# Binding a helical face of formate dehydrogenase with an antibody Fv

The site on this formate dehydrogenase, from an unclassified Porticoccaceae bacterium, mixes greasy methionines and aromatic rings with charged and amide side chains, mostly on helices. A binder has to cover the oily patches without burying polar groups that then lack a partner. All structures and binding effects here are computed, so however believable, they remain unmeasured.

The target, possibly a single domain of the enzyme: MSESKLQRLVDMINQIALNMSANGGEQMVADQVAQHLEKFWAPPMKALITQQPLGVDIGLTPIAQIAVQSLLKIQQAKLD

The starting Fv: VH: QVQLVQSGPEVKKPGASVKVSCKASGYTFTIYQISWVRQAPGQGLEWLGWILAYFDHTNYAQKFQGRVTMTTDTSTSTASMELRSLRSDDTAVYYCARLNFYFISGGKVGYGSWFDPWGQGTLVTVSS VL: DIQMTQSPVSLSASVGDRVTITCRASQSIRNDLNWYQQKPGRAPKLLIYYTSNLQTGGPSRFSGRGSETEFSLTISSLQPEDFATYYCQQLFGLPVTFGQGTKLEIK

Computed backbone of the complex, before any changes:
């Protein structure tokens, strides 16, 4: 069975966020997920996950959604 | 229990290729890079590169660019490294290692990047 | 490439001694510095991660400190089982690089 590249990235982010979850702040976990993606994911992977239309449910969990928003902020800060 | 188990030792002649495999178990294979590191006899540790499954996204050390190919098979949770055009100075123990990036202690998550665990190593001997 | 320089290259010490091994980076690596222990014929084993965190189950006599470019690993009271080679490693940037190693021998 083939999965789209986007669905594979969603599954990976959801699992990373799940694994990094603890009794702690959701925003802190999400920020650390974003730092990991920024450091270790290839630019095309990061571009694909951050360039989705607003309001479209691609299957990200709540923490993963926050992580993608944090990643976008990191990338935008680098362009300034 | 998280484990990385590598294929057995290889003896090759100069100019040949070798493929070393690394089977992972006990964790979600697809979200962690697998690194390859080698150690020539009596020498230190040298990183060859790493791969992230699904996209076979690789980062190779410049020294090995053009001679190394890393792949994964997610159905068997196996990473492989092929080194081509072997020379006698490629004789080494080759290790796979998982890139780890978080830990949980006292109910809180900590972050960083390190290799844990390592495979047991695969001796590759290149001699005429 | 970020060069990692360990000192000393080799060291002999007695059981009970306090031992310090140093690692210098050619540029700031913040706190992305790890230490591995390798015994003869065995794979390296994570000892300390992210400068100062002892791996679960590791002996409390091992500690790490430092930041930016200067790091050290200290063994507060050397034991016979600490005979090994120790490697520092940075993961701040690619390529991943290791120090050349410090071989610790017990007198």
């Amino acid at each position: 069975m083939s999965e789209s590249k986007l669905q594979r990235l969603v599954d990976m982010i959801n699992q990373i966020a799940l694994n990094m979850s603890a009794n702690g702040g959701e925003q802190m976990v999400a920020d650390q997920v974003a730092q990991h993606l920024e450091k270790f994911w290839a630019p095309p992977m990061k571009a694909l996950i951050t360039q989705q239309p607003l309001g479209v449910d691609i299957g990200l969990t709540p923490i993963a959604q926050i992580a993608v928003q944090s990643l976008l902020k990191i990338q935008q800060a680098k362009l300034d | 229990q998280v484990q990385l188990v590598q294929s057995g030792p290889e003896v090759k002649k100069p100019g040949a290729s070798v493929k070393v495999s690394c089977k992972a178990s006990g964790y979600t294979f697809t979200i962690y890079q697998i690194s390859w590191v080698r150690q020539a006899p009596g020498q230190g540790l040298e990183w060859l590169g790493w791969i992230l499954a699904y996209f076979d996204h690789t980062n190779y050390a410049q020294k090995f660019q053009g001679r190394v190919t890393m792949t994964t098979d997610t159905s068997t949770s196996t990473a492989s490294m092929e080194l081509r055009s072997l020379r006698s100075d490629d004789t080494a123990v080759y290790y796979c290692a998982r890139l780890n990036f978080y830990f949980i202690s006292g109910g809180k998550v900590g972050y960083g990047s390190w290799f844990d665990p390592w495979g047991q190593g695969t001796l590759v001997t290149v001699s005429s | 490439d970020i060069q990692m320089t360990q000192s000393p290259v080799s060291l002999s010490a007695s059981v009970g001694d306090r031992v310090t091994i140093t690692c210098r980076a050619s540029q700031s690596i913040r706190n992305d510095l790890n230490w591995y222990q390798q015994k003869p014929g065995r794979a390296p084993k994570l000892l300390i991660y992210y400068t100062s965190n002892l791996q679960t189950g590791g002996p409390s006599r091992f500690s790490g400190r430092g930041s930016e470019t200067e790091f050290s690993l200290t063994i507060s009271s050397l034991q016979p089982e600490d005979f090994a080679t120790y490697y520092c490693q940075q993961l701040f940037g690619l390529p991943v690089t290791f120090g050349q190693g410090t071989k610790l021998e017990i007198k």

Numbering runs sequentially along each chain rather than by an antibody scheme. Residues marked heavy or light are the binder's, and all others are the target's. Each mutant is built on the template, the best design so far, and compared with it.

## CDR-H3 and CDR-H2 against the helices

The mutant combining heavy tyrosine 111 to leucine with light leucine 91 to asparagine is one to drop, as it is predicted to bind far worse. In the template, heavy Tyr111 lies against Met20 and Gln32, and the light Leu91 backbone hydrogen-bonds to Lys39. The mutant has no reliable pose, and either substitution could be responsible.

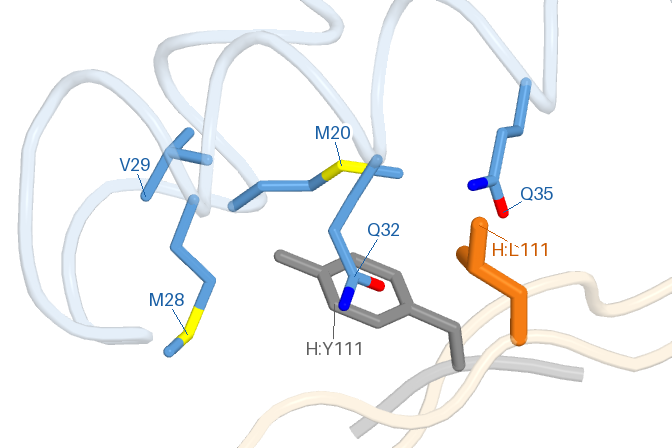
Heavy tyrosine 111 to leucine near Met20, Gln32 and Gln35, with the old side chain gray, the new one orange and target residues blue, as in all close-ups. Only one of the repeated predictions is pictured each time, with dashes for its possible hydrogen bonds; a bond that most other predictions lack is treated as absent in the text.

Heavy tyrosine 111 to aspartate is expected to weaken binding severely, and the model finds no dependable pose. Tyrosine offers a broad ring to Met20 and Gln32, whereas a short, charged carboxylate probably covers little and is costly to bury beside methionine.

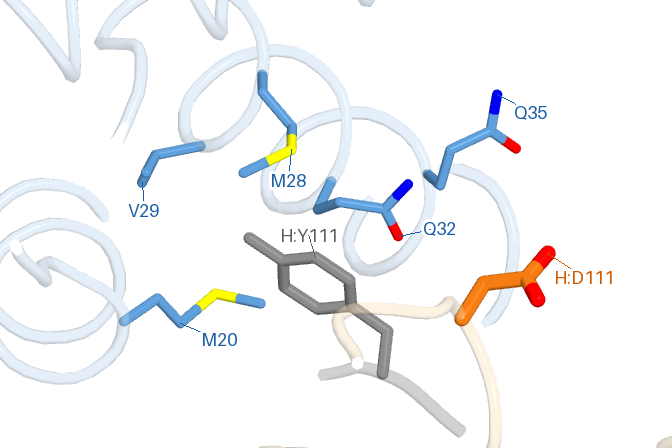
Heavy tyrosine 111 to aspartate, overlaid on the earlier pose, near Met20, Gln32 and Gln35.

Modeled next is heavy leucine 99 to phenylalanine, which appears to impair binding greatly. The leucine rests on Phe40, and with phenylalanine the pose becomes uncertain. Both side chains are hydrophobic, so the larger, stiffer ring may simply not fit.

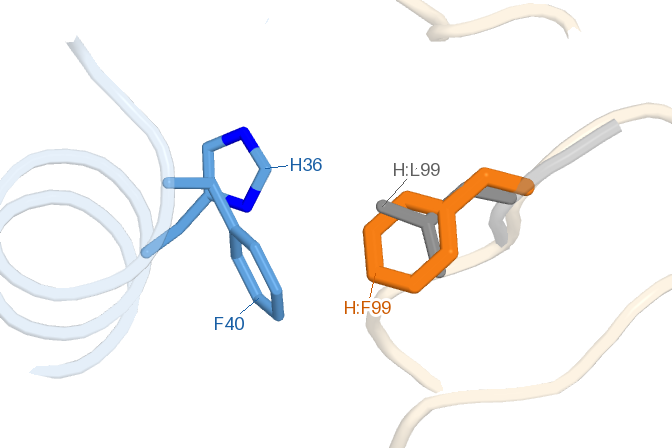
Heavy leucine 99 to phenylalanine near His36 and Phe40.

The mutant with heavy tyrosine 54 to phenylalanine and heavy tyrosine 111 to serine performs far worse than the template in the prediction. Heavy Tyr54 touches Arg8 and Met12, and its hydrogen bond to Arg8 uses the backbone, which phenylalanine retains. No clear pose emerges. Losing the ring at heavy 111 is the likelier cause, although this pair cannot establish that.

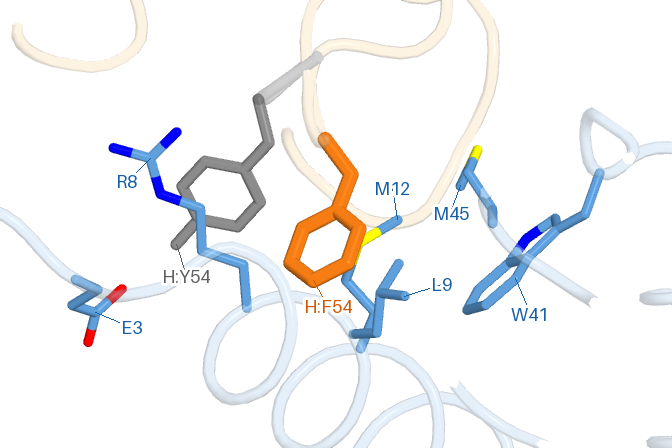
Heavy tyrosine 54 to phenylalanine, overlaid on the earlier pose, near Arg8, Leu9 and Met12.

## Around Met12, Lys39 and Phe40

Heavy isoleucine 31 to leucine, together with heavy isoleucine 104 to lysine, probably pushes predicted binding downward. Heavy Leu31 keeps Met12 and Gln15 but loses Ile16, while heavy Lys104 gives up the contact with Ala22 and finds no lasting replacement. Either loss of packing could matter.

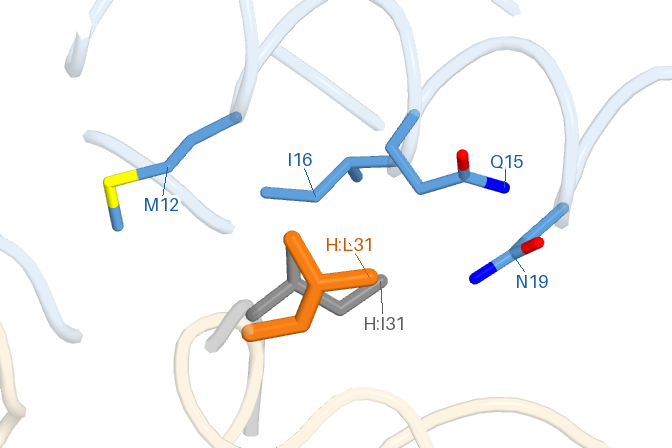
Heavy isoleucine 31 to leucine near Met12, Gln15 and Ile16.

After heavy leucine 52 to glutamate and heavy serine 113 to histidine, the modeled interface is plausibly far less stable. The original residues sit against Met12 and Phe40, respectively, and the mutant cannot be placed with confidence. Charge beside methionine or extra bulk beside Phe40 could each explain this.

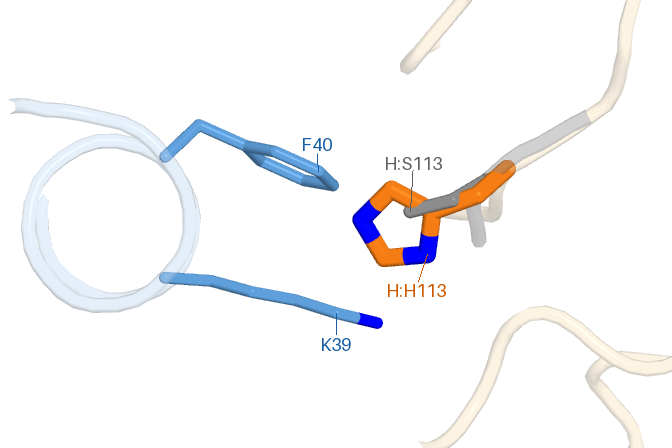
Heavy serine 113 to histidine near Lys39 and Phe40.

The mutant carrying heavy tyrosine 111 to isoleucine and light phenylalanine 92 to leucine is a drop, with far worse predicted binding and no trustworthy pose. Light Phe92 only grazes Lys39 in the template, so suspicion falls on heavy 111. Its aliphatic, acidic and small polar replacements all accompany large losses, suggesting a need for the ring, though only aspartate is tested alone.

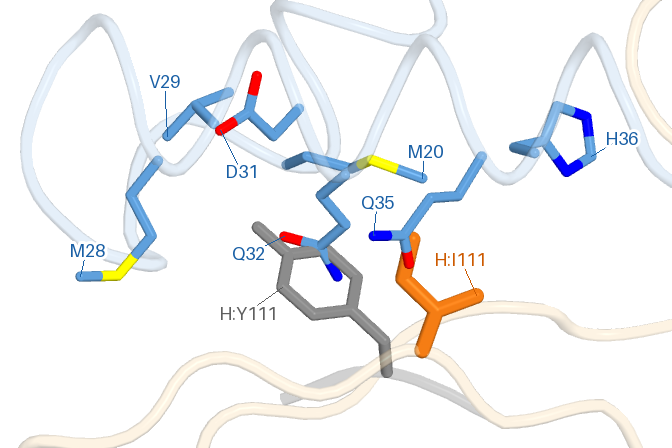
Heavy tyrosine 111 to isoleucine near Met20, Gln32, Gln35 and His36.

## The CDR-H3 tip, CDR-L3 and the methionine patches

Heavy lysine 108 to glycine with light leucine 94 to phenylalanine is expected to improve binding, and this mutant becomes the template. Neither old side chain holds a steady contact. Now light Phe94 packs against Lys39 and Phe40, and heavy Gly108 brushes Asn23. Heavy His57 also reaches Met45, and Lys39 trades its salt bridge with light Asp32 for a hydrogen bond to the light Phe92 backbone. Added aromatic packing and a freer loop are both reasonable explanations, and the pair does not separate them.

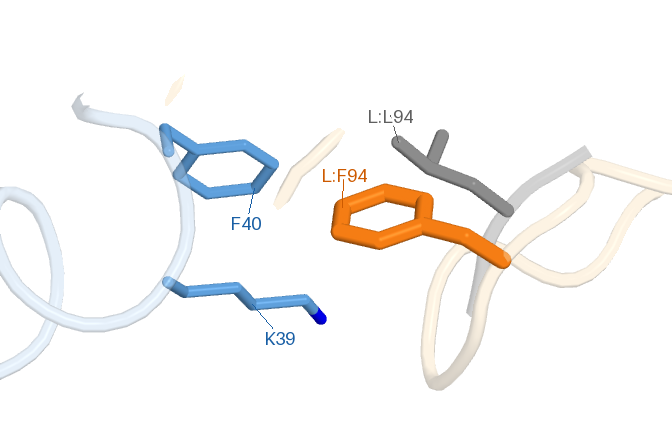
Light leucine 94 to phenylalanine near Lys39 and Phe40.

Modeling heavy phenylalanine 55 to leucine with heavy phenylalanine 101 to serine suggests sharply impaired binding. Heavy Leu55 keeps Leu9 and Met45, loses Lys5, and adds Arg8 and Met12. Heavy Ser101 replaces packing on Ile16, Met20 and His36 with a hydrogen bond to His36, which probably repays little of the lost hydrophobic cover. The hydrogen bond from heavy Gln33 to the Phe40 backbone also disappears.

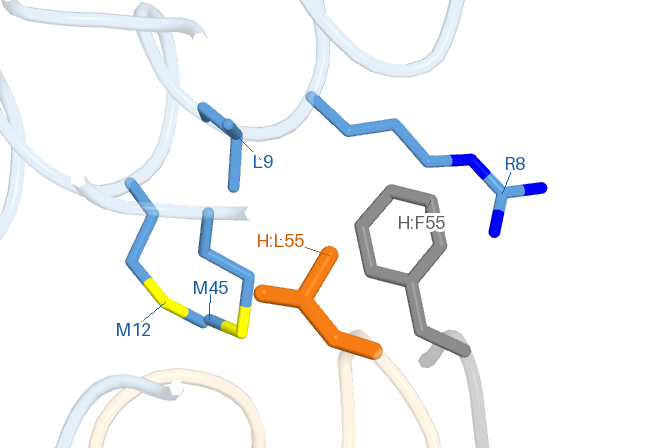
Heavy phenylalanine 55 to leucine near Arg8, Leu9, Met12 and Met45, with the old binder overlaid on the new pose.

Against the target, heavy valine 109 to glycine is predicted to outperform the template, and it is carried forward. The valine touches Met20 in the starting design but has no steady partner by this stage. Glycine lightly meets Asn23 and Gln32, while heavy Ile104 and the heavy Gly110 backbone both gain contact with Asn23. Removing a branched side chain likely lets the loop settle closer.

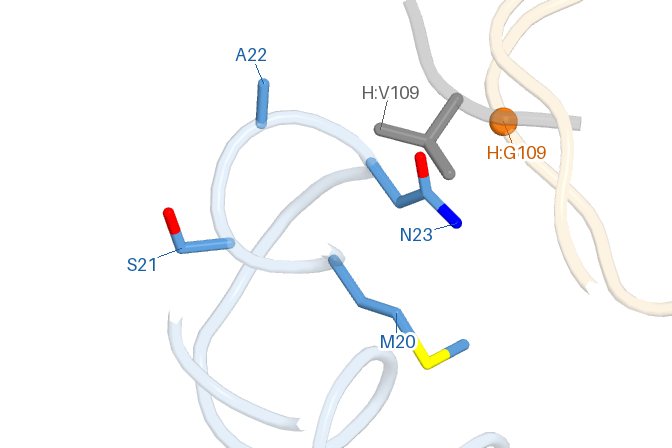
Heavy valine 109 to glycine near Met20, Ala22 and Asn23.

## The Ile16 and His36 surfaces

Heavy isoleucine 31 to glycine pushes predicted binding steeply downward. Isoleucine spans Met12, Gln15 and Ile16, whereas glycine barely reaches Ile16. Contacts with Phe40, Trp41 and Ala22 are lost elsewhere too. Unlike the valine at heavy 109, this side chain is packing against the target, so removing it probably leaves a gap.

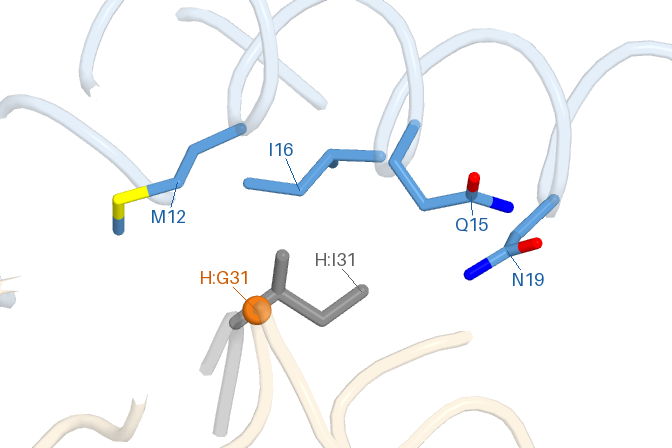
Heavy isoleucine 31 to glycine near Met12, Gln15 and Ile16.

With heavy serine 113 to asparagine and light leucine 91 to aspartate, the computed interface is plausibly much less stable. Heavy Asn113 stays against Phe40 and adds a hydrogen bond to Lys39, and light Asp91 preserves the backbone bond to Lys39 without forming a salt bridge. These local contacts do not explain the decline. Elsewhere, new hydrogen bonds to Asn19 and Gln32 come with the loss of one to the Phe40 backbone and of packing on Trp41 and Ala22, hinting at a shifted fit.

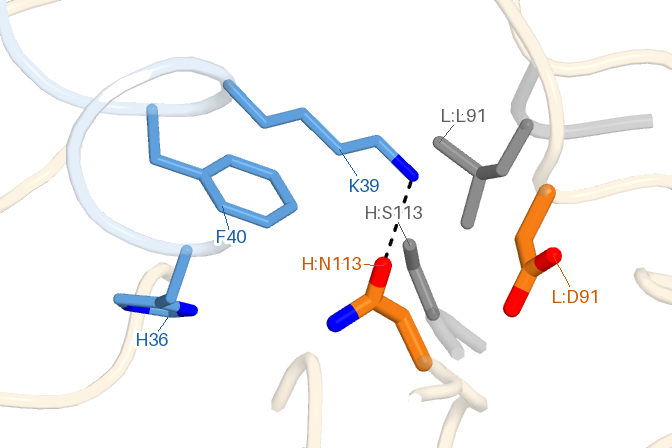
Heavy serine 113 to asparagine and light leucine 91 to aspartate near His36, Lys39 and Phe40.

The mutant with heavy histidine 57 to glutamine and heavy phenylalanine 101 to lysine is one to discard, with far weaker predicted binding and no settled pose. In the template, heavy His57 touches Ala42, and heavy Phe101 covers Ile16, Met20 and His36. Lysine, like serine, seems ill suited to that largely nonpolar patch, but neither is tested alone.

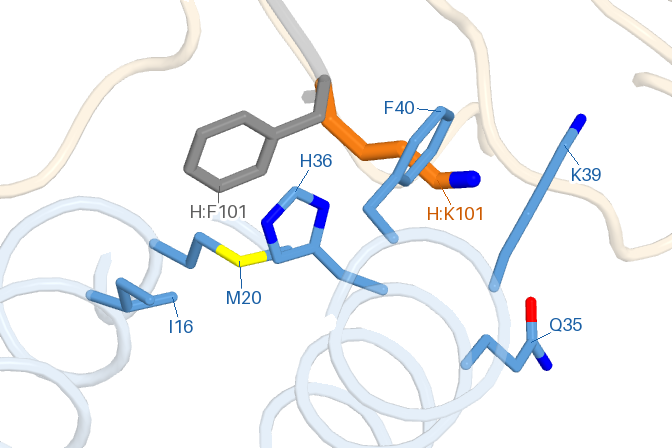
Heavy phenylalanine 101 to lysine, overlaid on the earlier pose, near Ile16, Met20 and His36.

## The target loops and their flanks

Heavy isoleucine 104 to leucine with heavy serine 105 to isoleucine is expected to weaken binding. Heavy Leu104 no longer holds Ala22 and Asn23, although heavy Ile105, unlike the serine, reaches Asn23. Heavy Tyr102 also leaves Asn19 and Met20. The loop seems to rearrange, and new contacts from heavy Tyr32 and heavy Phe103 apparently do not compensate.

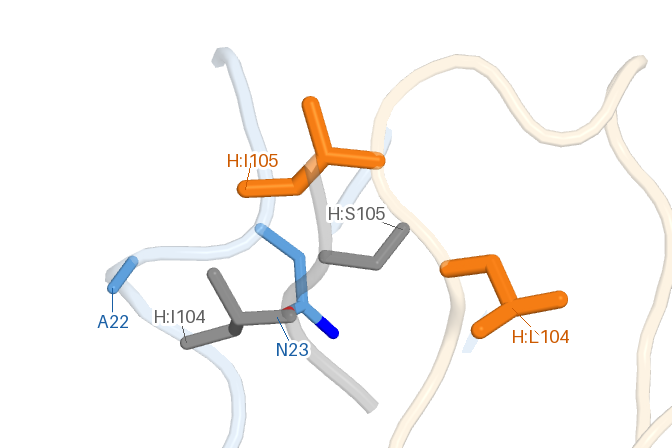
Heavy isoleucine 104 to leucine and heavy serine 105 to isoleucine near Ala22 and Asn23, with the old binder overlaid on the new pose.

Here the model takes heavy glutamine 33 to phenylalanine with heavy asparagine 100 to glutamine, and binding appears enhanced, making this the new template. Heavy 33 exchanges its hydrogen bond to the Phe40 backbone for ring packing on Phe40, while heavy 100 has no steady contact before or after. Heavy Phe55 gains Arg8, and individual contacts with Trp41, Met20 and Lys39 lapse. The aromatic pairing is the natural explanation, though an indirect effect of heavy Gln100 remains possible.

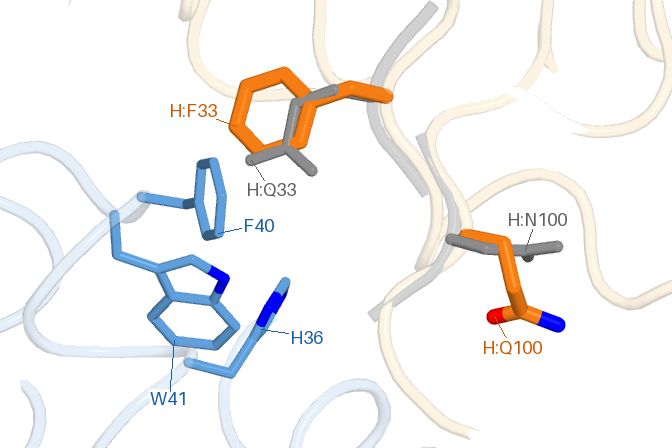
Heavy glutamine 33 to phenylalanine and heavy asparagine 100 to glutamine near His36, Phe40 and Trp41.

The mutant with heavy leucine 52 to glycine and heavy tyrosine 102 to arginine is predicted to fall far short of the template. Heavy Leu52 covers Met12 and Met45, heavy Tyr102 covers Asn19 and Met20, and without them no convincing pose forms. A cavity at one methionine patch or charge at the other could be responsible.

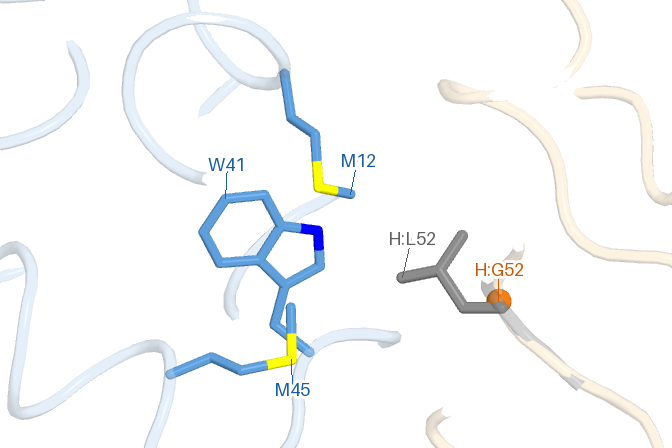
Heavy leucine 52 to glycine near Met12, Trp41 and Met45.

## The interface as a whole

The best design carries heavy Phe33, heavy Gln100, heavy Gly108, heavy Gly109 and light Phe94. It is predicted to bind far better than the start, with a confidently modeled interface.

Its sequence: VH: QVQLVQSGPEVKKPGASVKVSCKASGYTFTIYFISWVRQAPGQGLEWLGWILAYFDHTNYAQKFQGRVTMTTDTSTSTASMELRSLRSDDTAVYYCARLQFYFISGGGGGYGSWFDPWGQGTLVTVSS VL: DIQMTQSPVSLSASVGDRVTITCRASQSIRNDLNWYQQKPGRAPKLLIYYTSNLQTGGPSRFSGRGSETEFSLTISSLQPEDFATYYCQQLFGFPVTFGQGTKLEIK

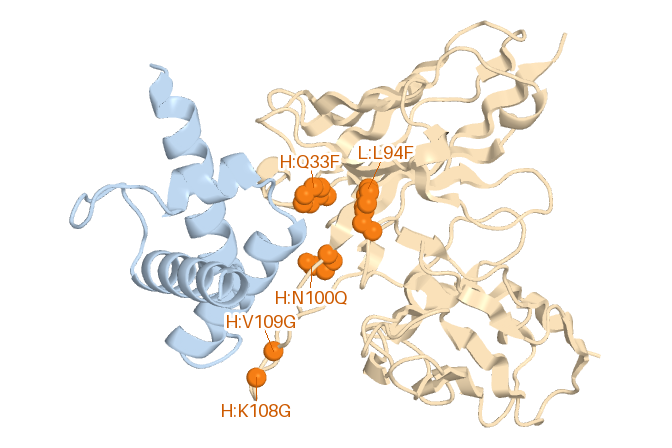
The final complex, with the target pale blue, the binder pale orange and side chains that differ from the start as orange spheres.

The predictions favor close hydrophobic cover of the Met12 patch by heavy Ile31, heavy Leu52 and the rings at heavy 54 and 55. They favor aromatics at heavy 101, 102 and 111, which together span Ile16, Asn19, Met20, Gln32, Gln35 and His36. Phe40 suits an aromatic at heavy 33 alongside heavy Trp50, with leucine at heavy 99 and a small residue at heavy 113. Light Phe94 arrives with an improvement, but its contacts do not persist in the final model.

Near Ala22 and Asn23, the models prefer isoleucine at heavy 104 and glycine at heavy 109, and possibly at heavy 108. Polar contacts largely involve backbone atoms, as where light Leu91 meets Lys39 and heavy His57 meets the Phe40 and Ala42 backbone. The predictions argue against charge beside the methionines, extra bulk at heavy 99, and stripping side chains that already pack well, even in exchange for a hydrogen bond.